# A nanobody against a Collinsella HPr domain protein

The target is an HPr domain-containing protein from Collinsella, and the sequence used may cover just one domain of it.

Target sequence: MWDGGAPVTYNNYHVAGFAGRMCDAAGGDMVEFTKTIKDPLGLHARPVALLYDIIAKHRSDVSVSIGDRHTDGRDVMGLMALYGECGEDIIFRVSGVDEASCVTSIRNLSL

Starting nanobody: QVQLVESGGGLVQAGGSLRLSCTASGRTDGIYAMAWFRQAPGKEREFLATVWWSSGETYYMDSVKGRFTISRDKGKNTVYLQMDSLKPEDTAVYYCTALKKGSRPEFYWGQGTQVTVSS

Backbone model:
């Protein structure tokens, strides 16, 4: 029997392995913005999958946070694990060659 | 701990159908969602479809929309993937995963089941 052979935890090395320190005050080409969840059912499977589809179609790196919970936007199970509820604020941090298009697409998504 | 066991894979002709099953056992209280992924040789693991455990709400990636159907049976702790109109490009190892809600999110993966679609 084994219980630790498969990945069983939130995969935070995706965050650490891409851009180094995310929270440093380094200036740059990162766009940060917030959306408030308005869907009475919260960040349920449909909005999560739609958000994932947007991010997967872009080349930009996207970090997604609610409170102290965070994930790589290309981690669909991580997005579900944010457990977003109606009224909570989602913080997006977007950086990449197509960040303007990516930001616009995420802003237009109804959450 | 949650154990996931996939079944239903195999060899099928193009245009054919297969139904995959994945049964969760162990400490299954708090399962929040289950999903199917696949990985073809030399490619990254690809998300296909998910179902919220409580509501039954589903979502599909465009690559499988209209051909694959995810469903669940809460009484059996089982998620299914009905795969129709199979193409050689669907050849991959198919993985079931579960997200268990808790103070720290826990992700569980099955061992995978091989699906091979011949022309």
């Amino acid at each position: 029997m084994w219980d630790g052979g498969a990945p069983v935890t939130y995969n935070n090395y995706h965050v650490a392995g891409f851009a180094g320190r995310m929270c440093d005050a380094a200036g740059g080409d990162m766009v940060e913005f917030t959306k408030t969840i308005k869907d009475p059912l919260g960040l349920h499977a449909r909005p999560v999958a739609l958000l994932y589809d947007i991010i997967a179609k872009h080349r930009s790196d996207v970090s997604v946070s609610i409170g102290d919970r965070h994930t790589d936007g290309r981690d669909v199970m991580g997005l579900m694990a944010l457990y977003g509820e109606c009224g909570e604020d989602i913080i997006f941090r977007v950086s990449g060659v197509d960040e303007a298009s990516c930001v616009t697409s995420i802003r237009n998504l109804s959450l | 701990q949650v154990q996931l066991v996939e079944s239903g894979g195999g060899l099928v002709q193009a245009g054919g159908s297969l139904r995959l099953s994945c049964t969760a056992s162990g400490r299954t209280d708090g399962i929040y969602a289950m999903a199917w992924f696949r990985q073809a040789p030399g490619k990254e693991r690809e998300f296909l479809a998910t179902v919220w455990w409580s509501s039954g709400e589903t979502y599909y990636m465009d690559s499988v929309k209209g051909r694959f159907t995810i469903s669940r049976d809460k009484g059996k702790n089982t998620v299914y993937l009905q795969m129709d109109s199979l193409k050689p490009e669907d050849t991959a190892v198919y993985y079931c995963t579960a997200l268990k809600k808790g103070s720290r999110p826990e992700f569980y993966w099955g061992q995978g089941t091989q699906v091979t679609v011949s022309s």

Residues are numbered sequentially along each chain, not by an antibody scheme. The site on the target is mostly helical. One side is a hydrophobic patch of Val76, Met77, Met80 and Ala81, bordered by Tyr83 in a loop. The other holds His44, Ala45, Arg46 and Ala49. The starting binder covers the patch with CDR1, CDR3 and framework residues, and reaches the His44 side with CDR2.

Binding has not been measured, and every structure and outcome here is a computed prediction. Each mutant is built on, and compared with, the best binder so far, called the working design.

## CDR3 and the Tyr83 edge

For binding to the target, Tyr108Phe is predicted to be inconsequential. Neither ring makes a steady contact, so the hydroxyl probably has little to contribute. Elsewhere, the salt bridge from binder Glu57 to target Arg46 disappears without evident cost. The starting nanobody remains the working design.

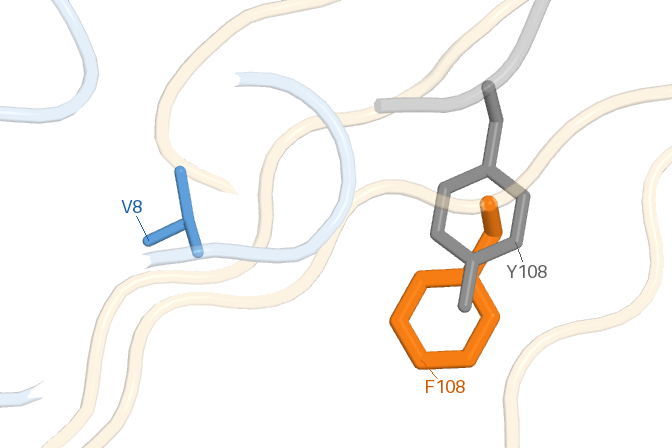
Tyr108Phe is shown with target Val8, with the old side chain gray, the new one orange and the target residue blue. The close-ups each come from a single predicted structure, whose polar contacts are dashed; the description keeps to bonds found in a majority of the models.

For the Lys101Leu/Glu106Leu mutant, the predicted affinity declines. Lys101 had rested against target Tyr83, while Glu106 had no steady partner. The mutant cannot be placed reliably on the target, so contacts do not reveal which replacement of a charged residue matters. Neither is kept.

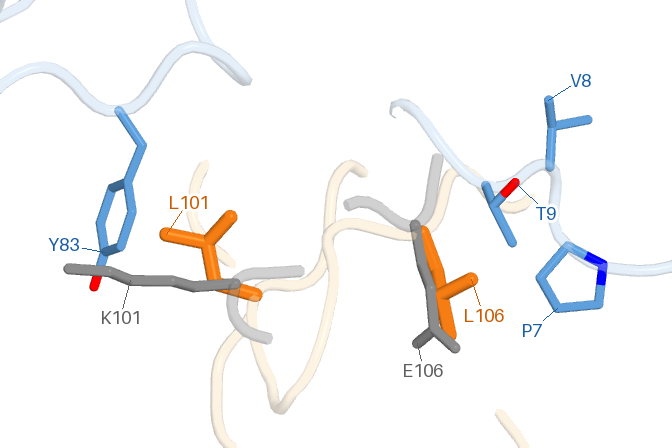
Lys101Leu/Glu106Leu is shown with target Pro7, Val8, Thr9 and Tyr83.

With Leu99Ile/Lys101Ala, the binder is expected to hold the target less tightly. Leu99 had touched target Met77, Met80 and Ala81, and Lys101 had reached Tyr83. Reshaping one side chain and shortening the other may loosen CDR3's grip, but the new arrangement is uncertain. Both edits are dropped.

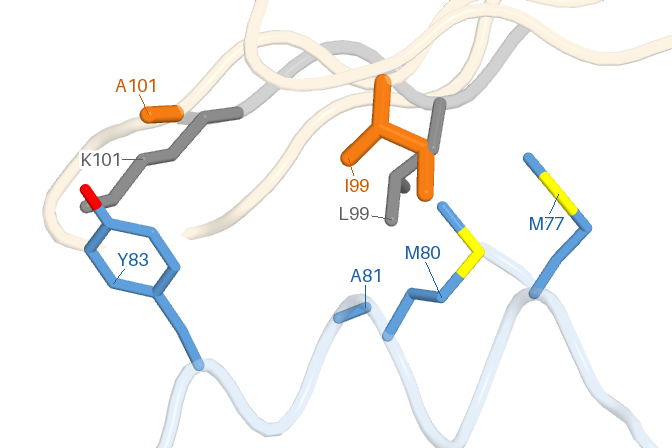
Leu99Ile/Lys101Ala is shown with target Met77, Met80, Ala81 and Tyr83.

## CDR2 and the surface around Ala45

Computed binding after Trp52Arg/Lys101Arg is far worse than that of the working design. Trp52 had lain across target Leu43, His44 and Ala45, and Lys101 against Tyr83. Trading the aromatic ring for a positive charge near target Arg46 is the more drastic change, but without a trustworthy model of the complex, blaming it is only an inference. The pair is discarded.

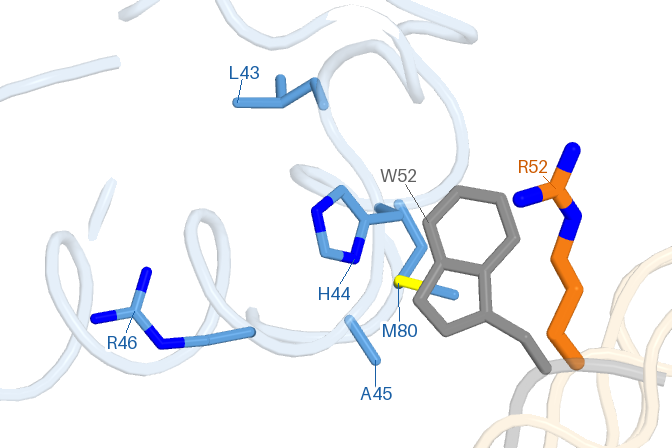
Trp52Arg is shown with target Leu43, His44, Ala45, Arg46 and Met80.

What Thr50Val/Ala98Arg does is reduce predicted binding. Thr50 had only grazed target Met80, and Ala98 had no steady contact. Valine is about the size of threonine, whereas arginine adds bulk and charge that might disturb CDR3. No dependable placement emerges to settle the cause, and the working design stands.

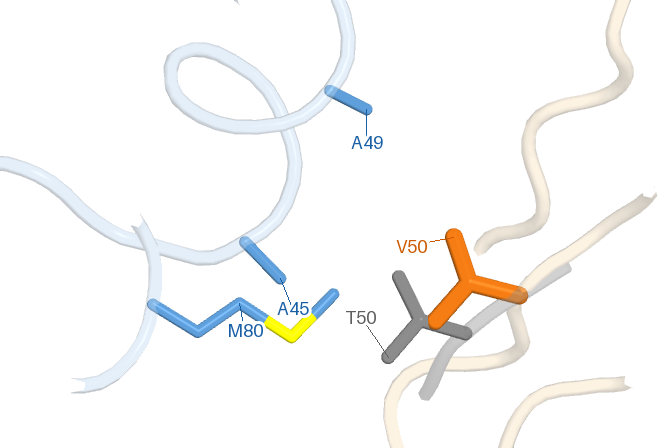
Thr50Val is shown with target Ala45, Ala49 and Met80.

The Tyr59Ala mutant is predicted to engage the target far more strongly than the working design does. The tyrosine had leaned on target Ala49, and the alanine sits against Ala45 instead. Binder Glu57 gains hydrogen bonds to the backbone of target Ala45 and Arg46, and binder Thr50 settles onto Met80. The large ring may have been holding CDR2 away from the helix.

The gain comes despite losses: binder Ala33 leaves target Met80, Glu57 gives up its salt bridge, and binder Lys100 loses its backbone hydrogen bond to Tyr83. Tyr59Ala is carried forward.

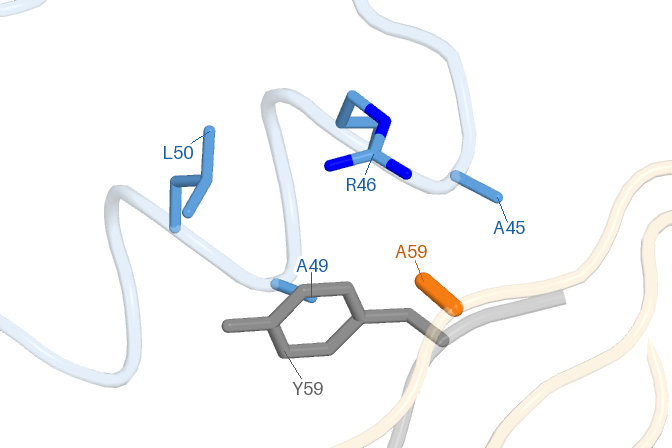
Tyr59Ala is shown with target Ala45, Arg46, Ala49 and Leu50.

For binding to the target, Trp52Ile/Phe107Tyr is computed to be beneficial. Trp52 had been touching target His44, Ala45, Val48 and Met80, and the smaller isoleucine retains Ala45 and Met80. Tyr107 preserves the phenylalanine's packing against target Met77 and Ala81 and adds hydrogen bonds to the backbone of Met77 and Gly78. Its hydroxyl is a plausible source of the gain, although neither edit is tested alone. Both join the working design.

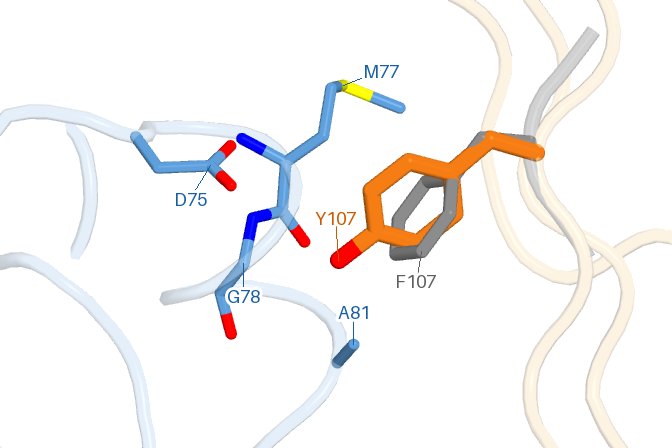
Phe107Tyr is shown with target Asp75, Met77, Gly78 and Ala81.

For the Tyr32Lys/Glu57Asp mutant, the modelled affinity declines sharply. Lys32 touches target Tyr83 as the tyrosine did. Asp57 keeps hydrogen bonds to target His44 and the Ala45 backbone, but lacks the glutamate's packing on those residues and its bond to the Arg46 backbone. Binder Arg45 and Trp109 also pick up target Trp2. The shorter acid, the new charge near the hydrophobic patch, or both could be responsible, and neither is kept.

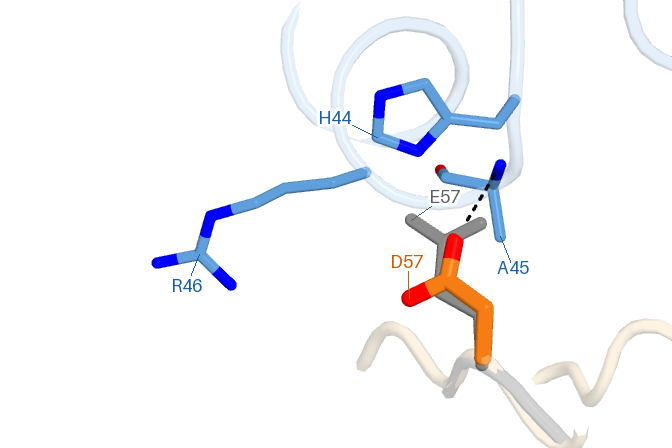
Glu57Asp is shown with target His44, Ala45 and Arg46, with the old binder laid onto the new pose.

## The patch around Met77 and Met80

With Leu99Ile alone, the binder is predicted to bind less tightly. Leucine had covered target Met80 and Ala81, whereas isoleucine meets Met77. Binder Phe37 loses its contact with Met77, Tyr107 exchanges its bond to the Met77 backbone for one to target Asp75, and binder Tyr32 gains Met80. The two side chains are isomers, so shape is the likely issue, with isoleucine branching closer to the backbone. Leucine stays.

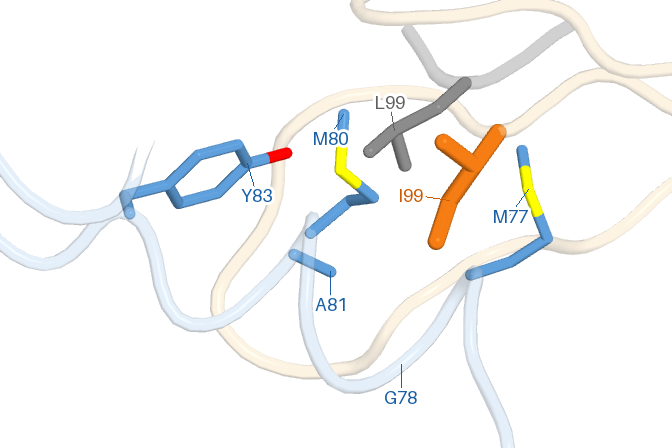
Leu99Ile is shown with target Met77, Gly78, Met80, Ala81 and Tyr83.

Predicted binding after Thr50Trp/Thr97Ile is far worse than that of the working design. Where Thr50 had only brushed target Ala45 and Met80, tryptophan presses on both, reaches Val48 and hydrogen-bonds to the Ala45 backbone. Binder position 97 skims Met77 before and after, while Tyr107 loses its bond to target Gly78. The added contacts may reflect crowding more than fit. The pair is dropped.

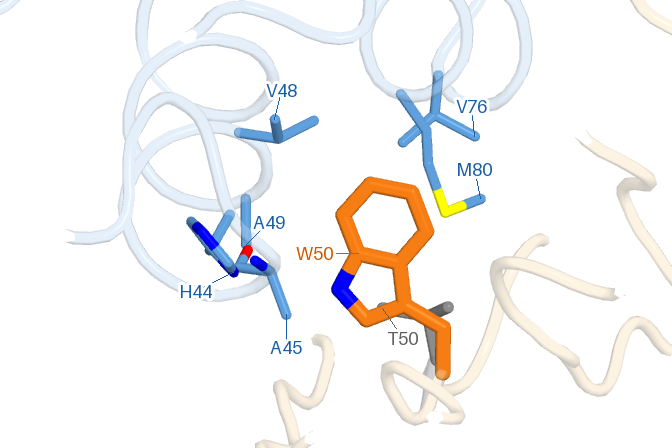
Thr50Trp is shown with target His44, Ala45, Val48, Ala49, Val76 and Met80.

What Thr50Ser/Tyr107Trp does is weaken computed binding. Serine, like threonine, hardly reaches target Ala45 and Met80. Trp107 lies over target Met77, Gly78 and Ala81 but makes none of the tyrosine's backbone hydrogen bonds, and binder Met61 moves from target Ala49 to Asp53. The missing bonds are a reasonable explanation, though the serine may contribute. Neither edit is retained.

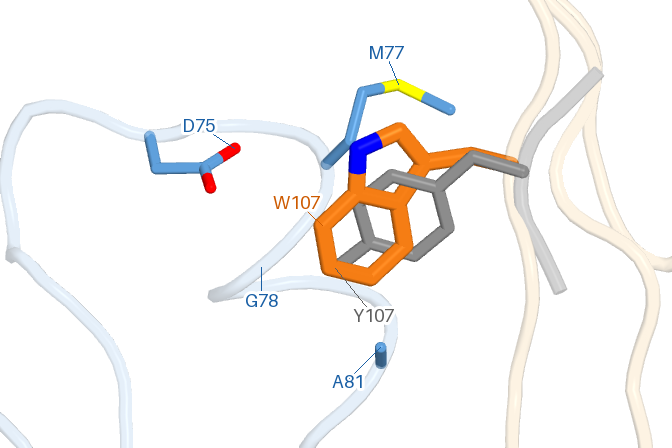
Tyr107Trp is shown with target Asp75, Met77, Gly78 and Ala81.

The Leu99Ala mutant is expected to engage the target less strongly than the working design does. Alanine still reaches target Ala81 but falls short of Met80. Binder Tyr32 and Ala33 now contact that methionine, and Tyr32 bonds to the backbone of target Leu43, while Tyr107 loses its bonds to target Met77 and Gly78. The neighbours apparently cannot replace leucine, which stays.

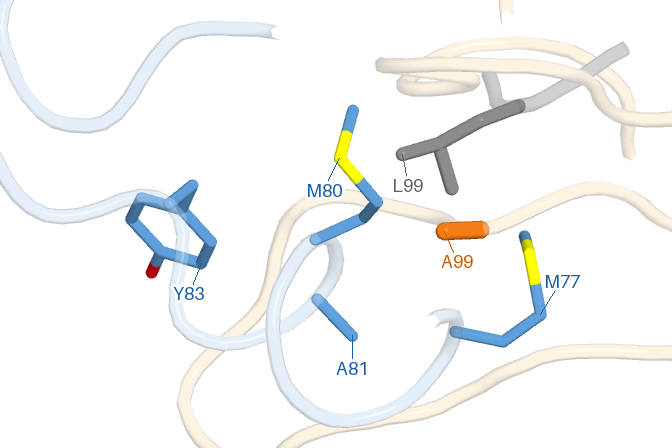
Leu99Ala is shown with target Met77, Met80, Ala81 and Tyr83.

For binding to the target, Leu99Thr/Pro105Ser is predicted to be harmful. Thr99 touches target Met77 in place of Met80 and Ala81, and Ser105 loses the proline's hold on Ala81 and Tyr83. The binder shifts, and its Tyr107 again swaps the Met77 backbone for target Asp75. Threonine branches like isoleucine, which may explain the resemblance, but losing the rigid proline could also matter. Both edits are discarded.

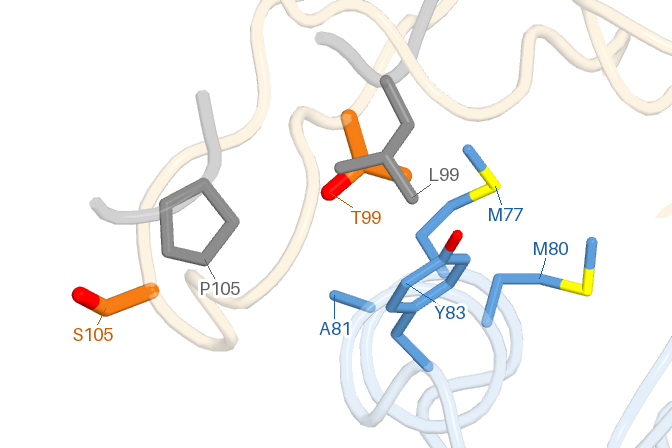
Leu99Thr/Pro105Ser is shown with target Met77, Met80, Ala81 and Tyr83.

For the Ile52Leu/Leu99Glu mutant, the predicted affinity falls steeply. Ile52 had contacted target Ala45 and Met80, and Leu99 had covered Met80 and Ala81. Burying a carboxylate there should be costly, but the mutant's position is unresolved and the change at 52 cannot be excluded. The working design is unchanged.

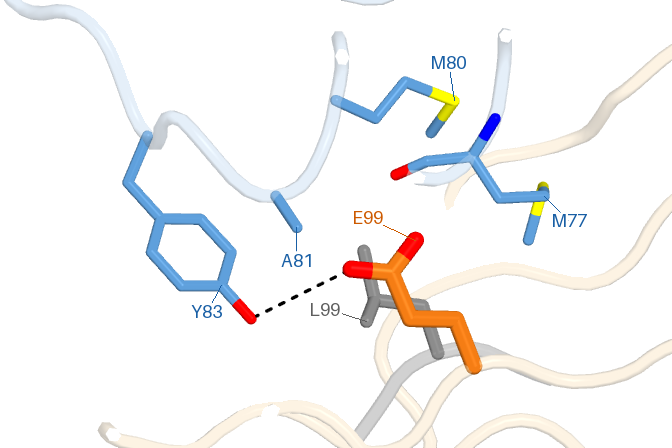
Leu99Glu is shown with target Met77, Met80, Ala81 and Tyr83.

## CDR2 between Met80 and His44

With Thr50Ile/Lys101Arg, the binder is predicted to bind more tightly. Isoleucine turns the threonine's glancing touch on target Met80 into firm contact, and binder Tyr32 also reaches Met80. Arginine rests on target Tyr83 as lysine did. A medium-sized hydrophobic residue plausibly fills the space at 50 without crowding it, although the credit belongs to the pair. Both edits are carried forward.

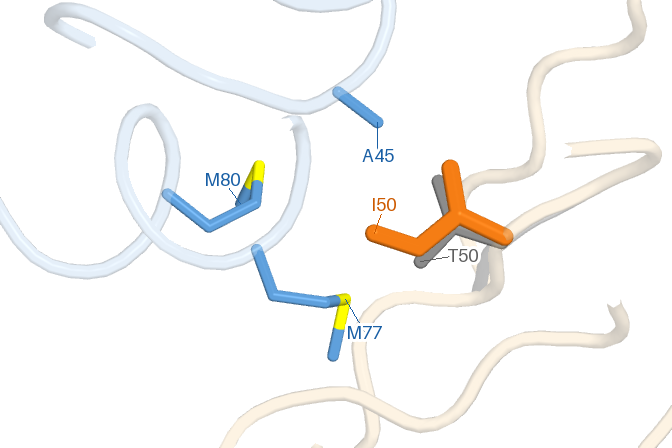
Thr50Ile is shown with target Ala45, Met77 and Met80.

Modelled binding after Glu57Asp alone is worse than that of the working design. Glutamate had nestled against target His44 and Ala45, hydrogen-bonding to His44 and the backbone of Ala45 and Arg46. Aspartate makes only faint contact with His44 and Ala45. The charge is unchanged, so the missing methylene probably leaves the carboxylate short of its partners. Glutamate stays.

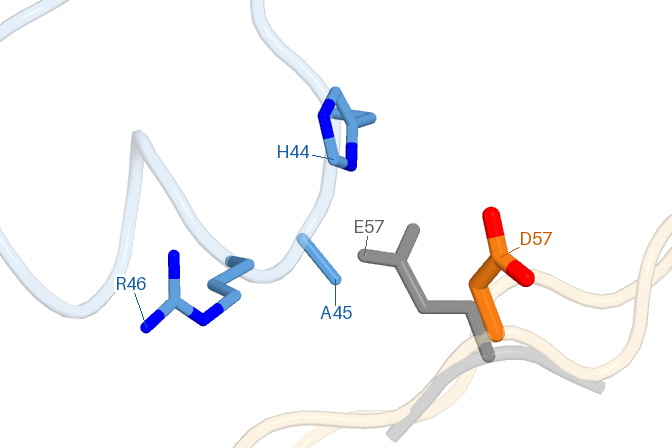
Glu57Asp is shown with target His44, Ala45 and Arg46.

## The whole interface

The best design overall carries Thr50Ile/Trp52Ile/Tyr59Ala/Lys101Arg/Phe107Tyr and is predicted to bind far better than the starting nanobody, with a confidently modelled interface.

Final sequence: QVQLVESGGGLVQAGGSLRLSCTASGRTDGIYAMAWFRQAPGKEREFLAIVIWSSGETAYMDSVKGRFTISRDKGKNTVYLQMDSLKPEDTAVYYCTALKRGSRPEYYWGQGTQVTVSS

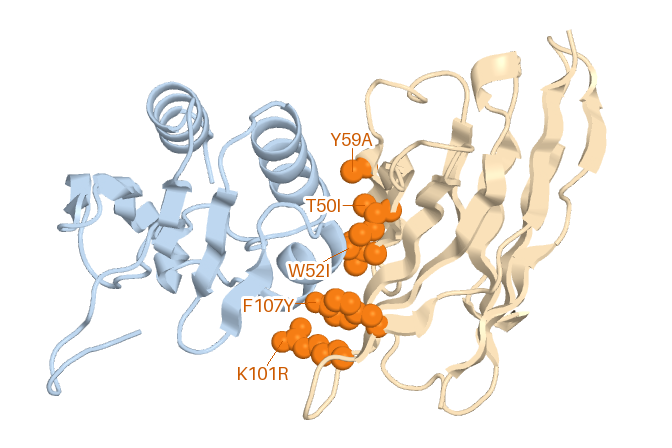
The final complex is shown with the target pale blue, the binder pale orange and the side chains that differ from the start as orange spheres.

On the target's His44 side, the predictions favor a small residue at binder position 59 and a glutamate at 57, long enough to reach the backbone of target Ala45 and Arg46. Over the target's Met80 and Ala81, they favor leucine at binder position 99. Single edits support all three choices.

Paired edits suggest isoleucines at binder positions 50 and 52 against target Met80, tyrosine at 107 bonding to the target's Gly78 backbone, and a long side chain such as arginine at 101 beside Tyr83. Binder Tyr32, Ala35, Phe37, Phe47 and Pro105 complete the cover of the hydrophobic patch.

The predictions disfavor shortening binder Glu57 and shrinking or rebranching Leu99. Less certainly, because these edits came in pairs, they also argue against charged residues at binder positions 32, 52 and 99, and against tryptophan at 50 or 107.